# Reading a nanobody interface with a bacterial immunity protein

The target was immunity protein 10 of a polymorphic toxin system from Pseudomonadota: MMTYDLYGVECLNLVSAKAQIEALAGILFEERDSTYHGGVYYLYGDNSSEHFVLKNNIDPYDGEPVEQEFSDYPVLLYVNATGRSLELMEILKRKAGFSLLRHEVF

The starting binder was a nanobody (VHH) of 115 residues: QVQLVESGGGLVQAGGSLRLSCAASGFNLKYADRYWYRQAPGKEREWVAAIRMGGGKTEYADSVKGRFTISRDNAKNTVYLQMNSLKPEDTAVYYCYVNYGMEYWGQGTQVTVSA

Backbone model:
Amino acid sequence: MMTYDLYGVECLNLVSAKAQIEALAGILFEERDSTYHGGVYYLYGDNSSEHFVLKNNIDPYDGEPVEQEFSDYPVLLYVNATGRSLELMEILKRKAGFSLLRHEVF
Amino acid sequence: QVQLVESGGGLVQAGGSLRLSCAASGFNLKYADRYWYRQAPGKEREWVAAIRMGGGKTEYADSVKGRFTISRDNAKNTVYLQMNSLKPEDTAVYYCYVNYGMEYWGQGTQVTVSA
Repeated sequence: MMTYDLYGVECLNLVSAKAQIEALAGILFEERDSTYHGGVYYLYGDNSSEHFVLKNNIDPYDGEPVEQEFSDYPVLLYVNATGRSLELMEILKRKAGFSLLRHEVF
Repeated sequence: QVQLVESGGGLVQAGGSLRLSCAASGFNLKYADRYWYRQAPGKEREWVAAIRMGGGKTEYADSVKGRFTISRDNAKNTVYLQMNSLKPEDTAVYYCYVNYGMEYWGQGTQVTVSA
């Protein structure tokens, strides 16, 4: 069973959010710069396992929010294909500015 | 693991039509922006069409506008590209591309349009 969680981050810019998540979750992000609709984002992991994506909530092609129903959140954290959803919710909620926006179980 | 599988490519004469499909597994496409890209031999991969998550807004590259239609069937977890009035310059490998946090690509399907 794997979970896809989306968090919104209000009070931190992208670089500050990166550092906080790295410390709290014990991971290291790697910067990616897609030449396609992906834009610039921070990635931990890959599609074969648990992977985190941290990005600004702005689509570089049209300037609109990436997640339109969550436009109030300038930074987004995708926690994809995780087996530790509950552990991460507890950790991320202890810091101000992390709100769970979507929770999908597969 | 997210998997995207394209189908529907093939050989067709100029003026003909093809319908491409991209079926997804391991993820609900309804939460993602969905795109078709294509790559002709010796050229860079280029955007063709998009259908956005929310309202289903569609967008097209100028070179295909009026001839191609992107659509979706969320119940089948599938995105489509209807290609009409095909031209030899449409010859390329067509890729399904999905953005949900990060980018996910299909393996591609070949479309060949003969004069």

Numbering runs sequentially along each chain and follows no antibody scheme. The site was a face of the target's strands, bearing Tyr4, Lys55, Tyr78, Asn80, Arg102, Glu104 and Phe106, together with nearby loops bearing Ser34, Tyr36, His37, Gly38 and Asp59. All structures, and all judgments of whether binding rose or fell, were computed rather than measured.

## 1. Tyr35 to Phe and Tyr100 to Phe

In the starting binder, CDR1 Tyr35 rested against target His37. CDR3 Tyr100 lay against target Tyr4, Tyr78 and Asn80 and hydrogen-bonded to Arg102.

Together, these mutations were predicted to be very harmful to binding, and the variant could not be placed reliably. Phenylalanine lacks tyrosine's hydroxyl, so losing the bond to target Arg102 may have mattered, though the two changes were not separated.

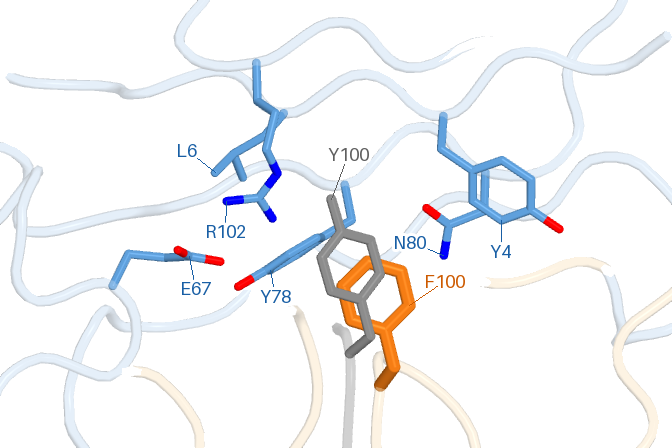
Binder Tyr100 to Phe near target Tyr4, Tyr78, Asn80 and Arg102, with the old side chain gray, the new one orange and target residues blue. Dashes in these pictures mark polar contacts in a single prediction; the discussion ignores those that don't recur across predictions.

## 2. Tyr100 to Leu

Binder Tyr100, with its ring against target Tyr4 and Tyr78 and its bond to Arg102, was changed alone.

Leucine was predicted to make the nanobody bind far worse. No dependable complex emerged, which suggested that a hydrophobic side chain could not replace the combination of ring and hydroxyl.

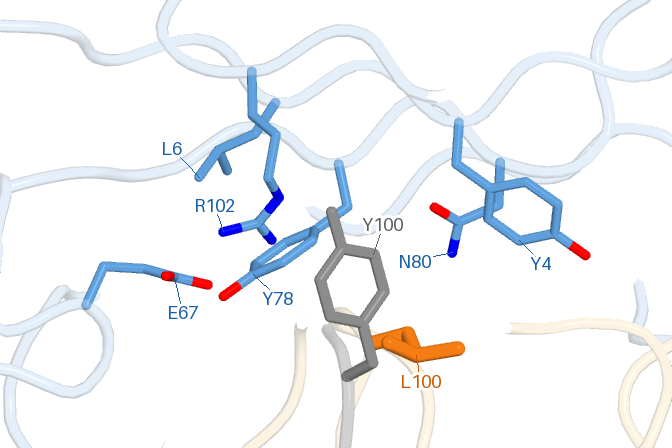
Binder Tyr100 to Leu, with target Tyr4, Tyr78, Asn80 and Arg102.

## 3. Asn28 to Ala and Arg52 to Ser

The binder's CDR1 Asn28 touched target Phe106, while CDR2 Arg52 formed salt bridges with target Asp59 and Asp62.

This variant was expected to bind much less avidly than the best design so far, still the starting sequence. Ala28 only grazed target Phe106, Ser52 found no lasting partner, and binder bonds to the backbone of target His37 and Gly38 disappeared. Removing a positive charge from an acidic patch was a plausible cause, but neither mutation was isolated.

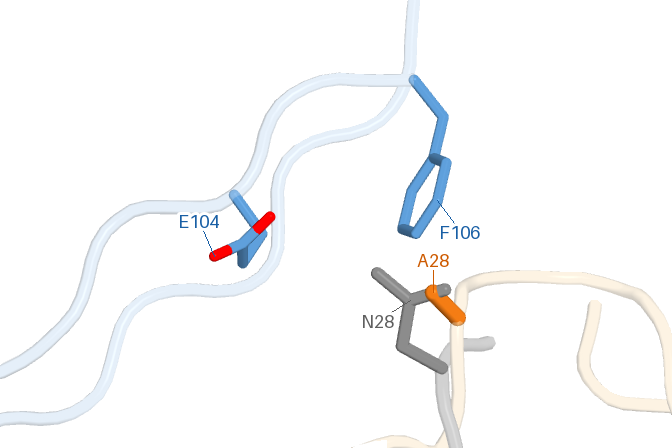
Binder Asn28 to Ala, with target Glu104 and Phe106.

## 4. Tyr97 to His

In CDR3, binder Tyr97 leaned on target Tyr36 and His37 and hydrogen-bonded to the backbone of Gly38.

With histidine there, the predicted result was a loss of binding. His97 merely brushed target Tyr36, and binder Asn99 lost its bond to the His37 backbone. Histidine apparently gave up tyrosine's hold on this loop without supplying another.

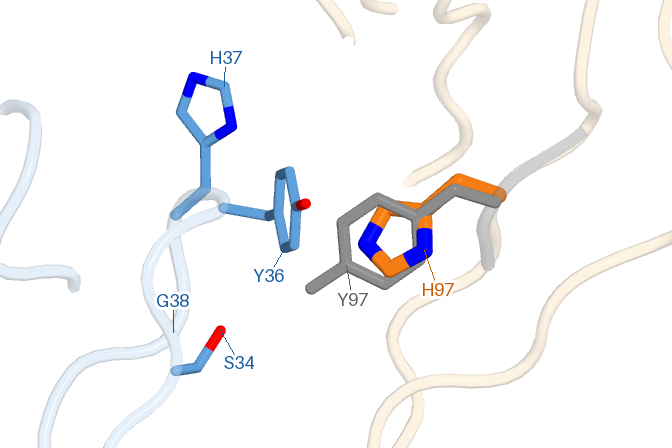
Binder Tyr97 to His, with target Ser34, Tyr36, His37 and Gly38.

## 5. Tyr100 to Leu and Gly101 to Phe

Binder Tyr100 contacted target Tyr4, Tyr78, Asn80 and Arg102, and its CDR3 neighbor Gly101 made a backbone hydrogen bond to target Lys55.

The model indicated that this pair greatly weakened the interface. The nanobody adopted a different pose, with both new residues bonding through backbone to target Arg32. Leu100 lay against target Leu43 and Val53, and Phe101 against a patch including Leu43, Asn47 and His51. These contacts evidently did not compensate for the original fit.

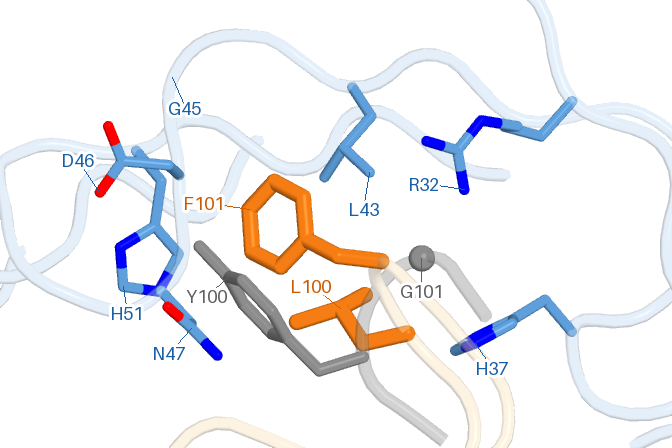
Binder Tyr100 to Leu and Gly101 to Phe, with the old binder laid onto the new pose, near target Arg32, Leu43, Asn47 and His51.

## 6. Phe27 to Glu

The binder's CDR1 Phe27 sat against target Tyr4.

For predicted binding, glutamate was highly detrimental. Glu27 touched target Tyr4 and Phe106, but the pose shifted, and CDR1 lost contacts with target Phe106 through Asn28, Glu104 through Tyr31 and His37 through Tyr35. A carboxylate was probably a poor neighbor for these aromatic rings.

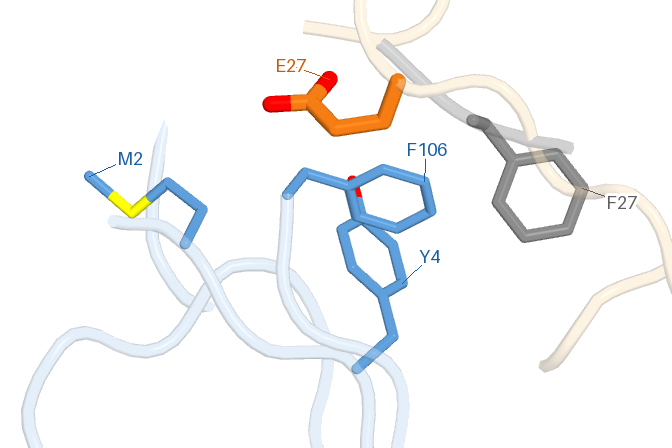
Binder Phe27 to Glu, with target Met2, Tyr4 and Phe106.

## 7. Tyr100 to Asp

Aspartate replaced binder Tyr100, the hydrogen-bond partner of target Arg102 and neighbor of Tyr4 and Tyr78.

The mutation was computed to make binding far worse, and the complex was left uncertain. An acid can pair with arginine, but this short one presumably could not fill the ring's space and would be costly to bury.

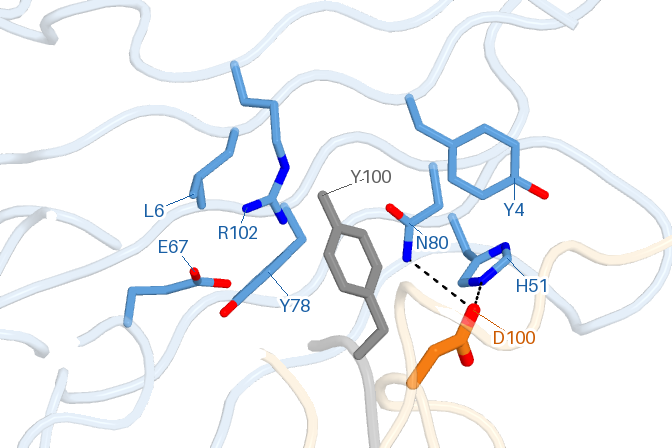
Binder Tyr100 to Asp, with target Tyr4, Tyr78, Asn80 and Arg102.

## 8. Tyr100 to Arg

Here binder Tyr100, set among target Tyr4, Tyr78, Asn80 and Arg102, became arginine.

The variant was predicted to bind much less tightly than the best design so far. Arg100 kept contact with target Tyr78 and formed a salt bridge with Glu104, but stood near the like charge of Arg102. Binder Tyr31 and Gly101 lost their bonds to target Glu104 and Lys55, respectively. Repulsion and lost contacts likely outweighed the new ion pair.

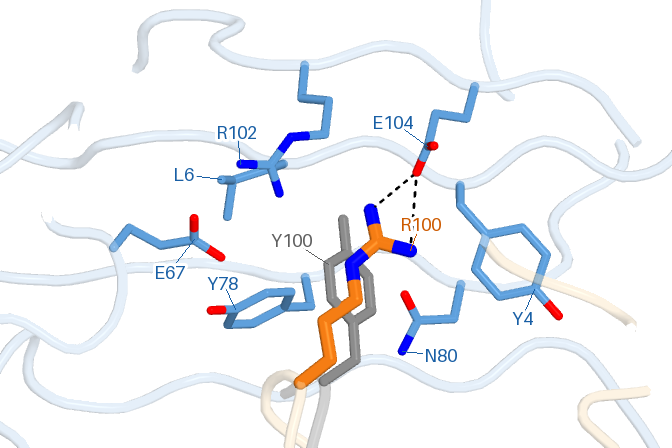
Binder Tyr100 to Arg, with target Tyr78, Arg102 and Glu104.

## 9. Asn28 to Arg and Tyr100 to Val

Binder Asn28 bordered target Phe106, and binder Tyr100 met target Tyr4, Tyr78, Asn80 and Arg102.

Taking on both mutations brought a large predicted loss of binding, with no trustworthy pose. Valine offered neither ring nor hydroxyl, consistent with the earlier losses at position 100, so the effect of Arg28 remained unknown.

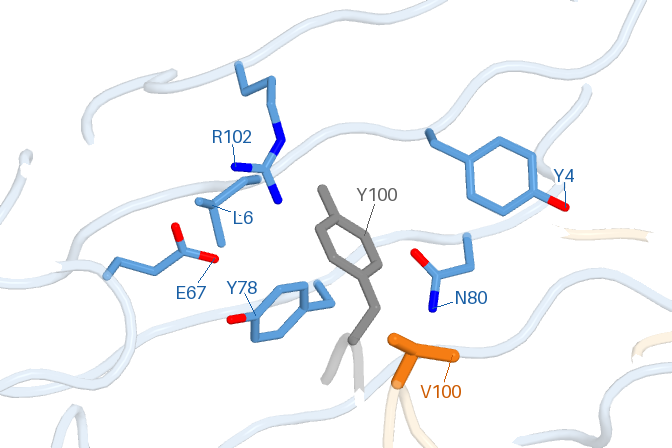
Binder Tyr100 to Val, with target Tyr4, Tyr78, Asn80 and Arg102.

## 10. Tyr97 to Thr and Gly101 to Met

Binder Tyr97 engaged the target's Tyr36 to Gly38 loop, and the backbone of binder Gly101 bonded to target Lys55.

Modelling pointed to a severely weakened interface and gave no reliable placement. Glycine fits tight spaces and permits unusual backbone angles, so methionine may have crowded or reshaped CDR3. Thr97 could also have contributed.

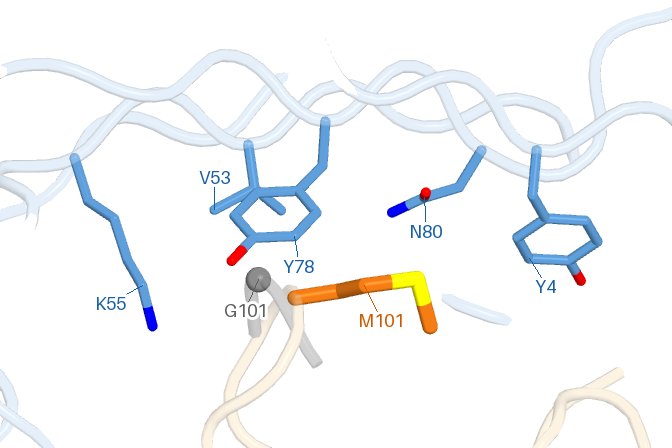
Binder Gly101 to Met, with target Tyr4, Val53, Lys55, Tyr78 and Asn80.

## 11. Phe27 to Leu

Binder Phe27, whose ring met target Tyr4, became leucine.

The mutation was predicted to benefit binding and was carried forward into the best design so far. Leu27 kept the contact with target Tyr4, while binder Asn28 lost touch with target Phe106 and binder Asn99 lost its bond to the His37 backbone. The contacts did not explain the gain, although a smaller nonpolar group may have fitted more comfortably.

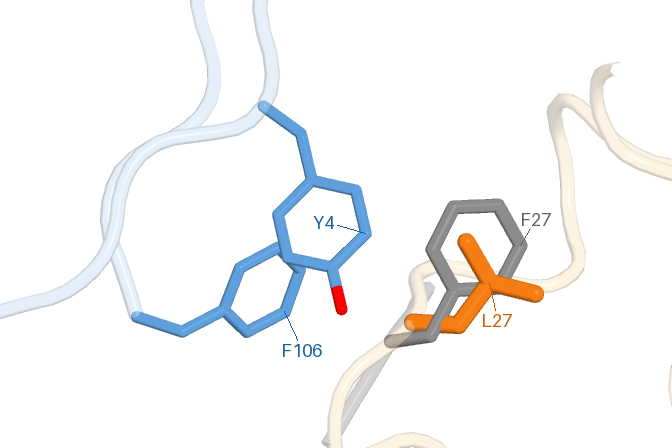
Binder Phe27 to Leu, with target Tyr4 and Phe106.

## 12. Tyr97 to Ser and Asn99 to Leu

In the Leu27 design, binder Tyr97 still engaged target Tyr36, His37 and Gly38. Nearby in CDR3, Asn99 only skimmed target His37, Gly38 and Lys55.

The pair was computed to make the nanobody bind better, and both mutations joined Leu27 in the best design so far. Ser97 hydrogen-bonded to target His37, and Leu99 nestled against it. Binder Tyr37 and Glu103 also gained contacts with that histidine, although binder Trp47 lost its own. Serine may have opened room for a closer fit around His37, but the credit belonged to the pair.

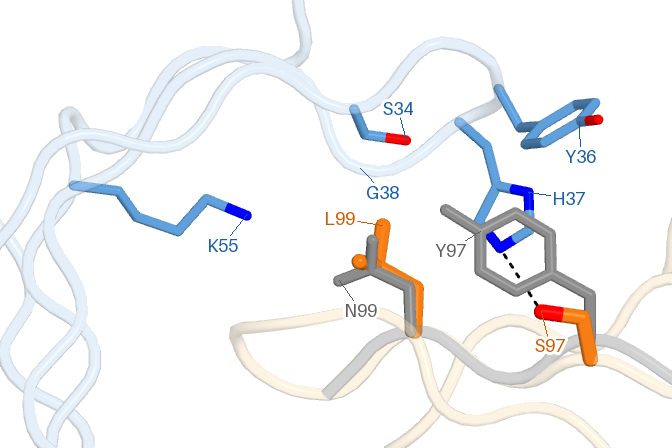
Binder Tyr97 to Ser and Asn99 to Leu, with target Tyr36, His37, Gly38 and Lys55.

## 13. Leu99 to Phe and Glu103 to Leu

Binder Leu99 lay against target His37. CDR3 Glu103 hydrogen-bonded to target Ser34 and to the backbone of His37 and Gly38.

This variant was expected to bind far less avidly than the best design so far. Phe99 touched target His37 and Lys55, and Leu103 touched Tyr36 and His37. The glutamate's bonds vanished, as did those from binder Tyr37 and Ser97 to target His37. Nonpolar contact apparently could not replace this polar network, whichever mutation did more to disrupt it.

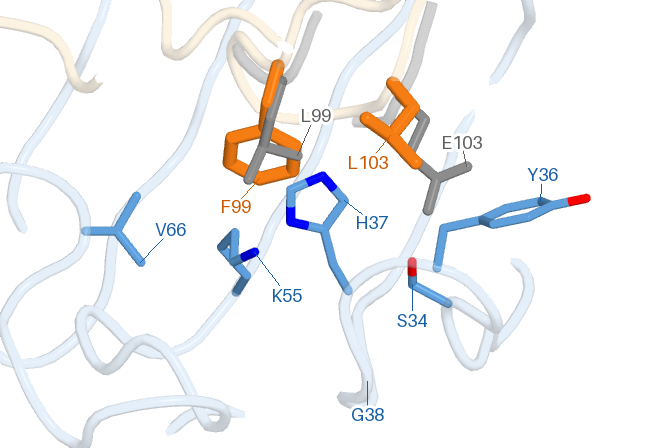
Binder Glu103 to Leu and Leu99 to Phe, with target Ser34, Tyr36, His37, Gly38 and Lys55.

## 14. Leu27 to Glu and Leu99 to Ile

Binder Leu27 rested on target Tyr4, and binder Leu99 on target His37.

Making both changes led to a predicted decline in binding. Glu27 hydrogen-bonded to target Tyr4 and touched Phe106, but binder Val2 and Gly26 lost their contacts with Tyr4. Ile99 scarcely reached target His37. Either the charge at 27 or isoleucine's different branching could have been responsible.

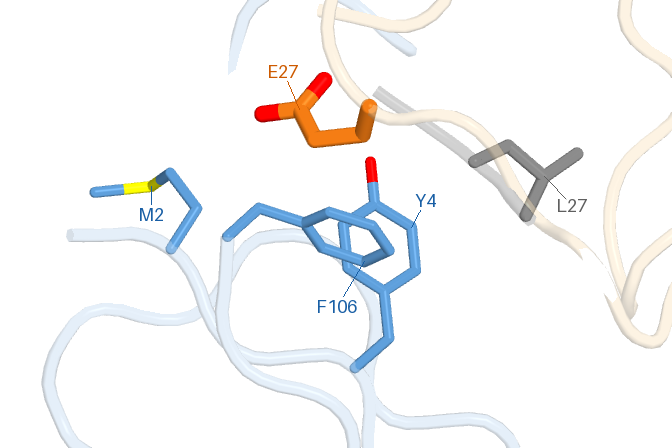
Binder Leu27 to Glu, with target Met2, Tyr4 and Phe106.

## 15. Tyr31 to Trp and Tyr100 to Leu

The binder's CDR1 Tyr31 lay against target Arg102 and Glu104, while binder Tyr100 retained its contacts with target Tyr4, Tyr78, Asn80 and Arg102.

The model suggested that these mutations weakened the interface. Trp31 kept both neighbors and added a hydrogen bond to target Glu104. Leu100 touched target Tyr4 and Tyr78 and bonded through backbone to Asn80, but lacked the bond to Arg102. The drop was milder than with Leu100 alone, but the parent design also differed, so Trp31 could not be credited.

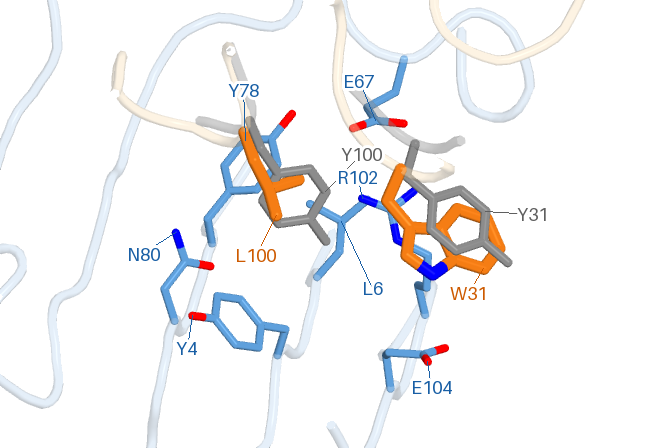
Binder Tyr100 to Leu and Tyr31 to Trp, with target Tyr4, Tyr78, Asn80, Arg102 and Glu104.

## 16. Tyr100 to Glu

Glutamate replaced binder Tyr100, which lay beside target Tyr4 and Tyr78 and bonded to Arg102.

The predicted effect on binding was very harmful. The pose shifted, and Glu100 hydrogen-bonded to target His51 and Asn80 without pairing with Arg102. The binder's N-terminus also lost contact with target Asn47 and Tyr4. Like aspartate, this acid seemed unable to stand in for the ring.

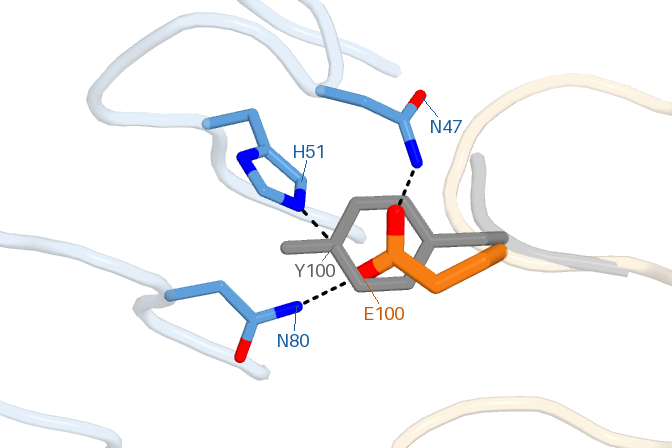
Binder Tyr100 to Glu, with the old binder laid onto the new pose, near target Asn47, His51 and Asn80.

## 17. Ser97 to Asn and Gly101 to Val

Binder Ser97 hydrogen-bonded to target His37, and the backbone of binder Gly101 to target Lys55.

These mutations were computed to make the nanobody bind far worse, and no convincing pose was found. Every replacement of Gly101 had now accompanied a large predicted loss, suggesting little room for a side chain, although it was never mutated alone.

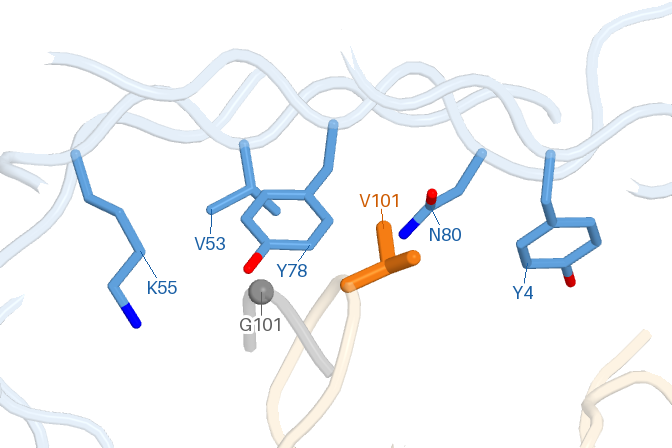
Binder Gly101 to Val, with the variant laid onto the earlier design's pose, near target Tyr4, Val53, Lys55, Tyr78 and Asn80.

## What this target wants from a binder

The best design overall was variant 12, carrying Phe27 to Leu, Tyr97 to Ser and Asn99 to Leu. It had a confidently modelled interface and was predicted to bind better than the start.

Its sequence was: QVQLVESGGGLVQAGGSLRLSCAASGLNLKYADRYWYRQAPGKEREWVAAIRMGGGKTEYADSVKGRFTISRDNAKNTVYLQMNSLKPEDTAVYYCSVLYGMEYWGQGTQVTVSA

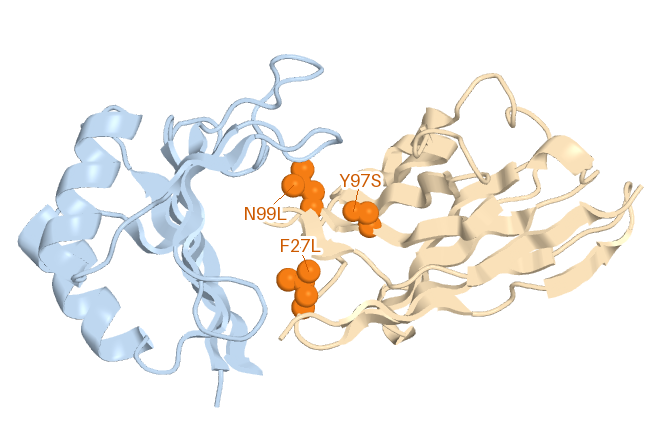
The whole final complex, with the target pale blue, the binder pale orange and side chains that differ from the start as orange spheres.

The predictions most clearly favored tyrosine at binder position 100, with its ring against target Tyr4, Tyr78 and Asn80 and a hydrogen bond to Arg102. Aliphatic and charged replacements fared poorly, as did the double variant containing phenylalanine. At binder position 27, beside target Tyr4, they favored nonpolar leucine over phenylalanine and disfavored glutamate.

Around target His37, they favored small, polar Ser97 together with hydrophobic Leu99. Evidence from paired mutations also supported keeping binder Glu103 for hydrogen bonds to that loop, Gly101 beside target Lys55, and Arg52 opposite target Asp59. The changes to avoid, by these predictions, were charge at 27 or 100, loss of the tyrosine at 100, bulk at 101, and trading the polar network around target His37 for nonpolar contact alone.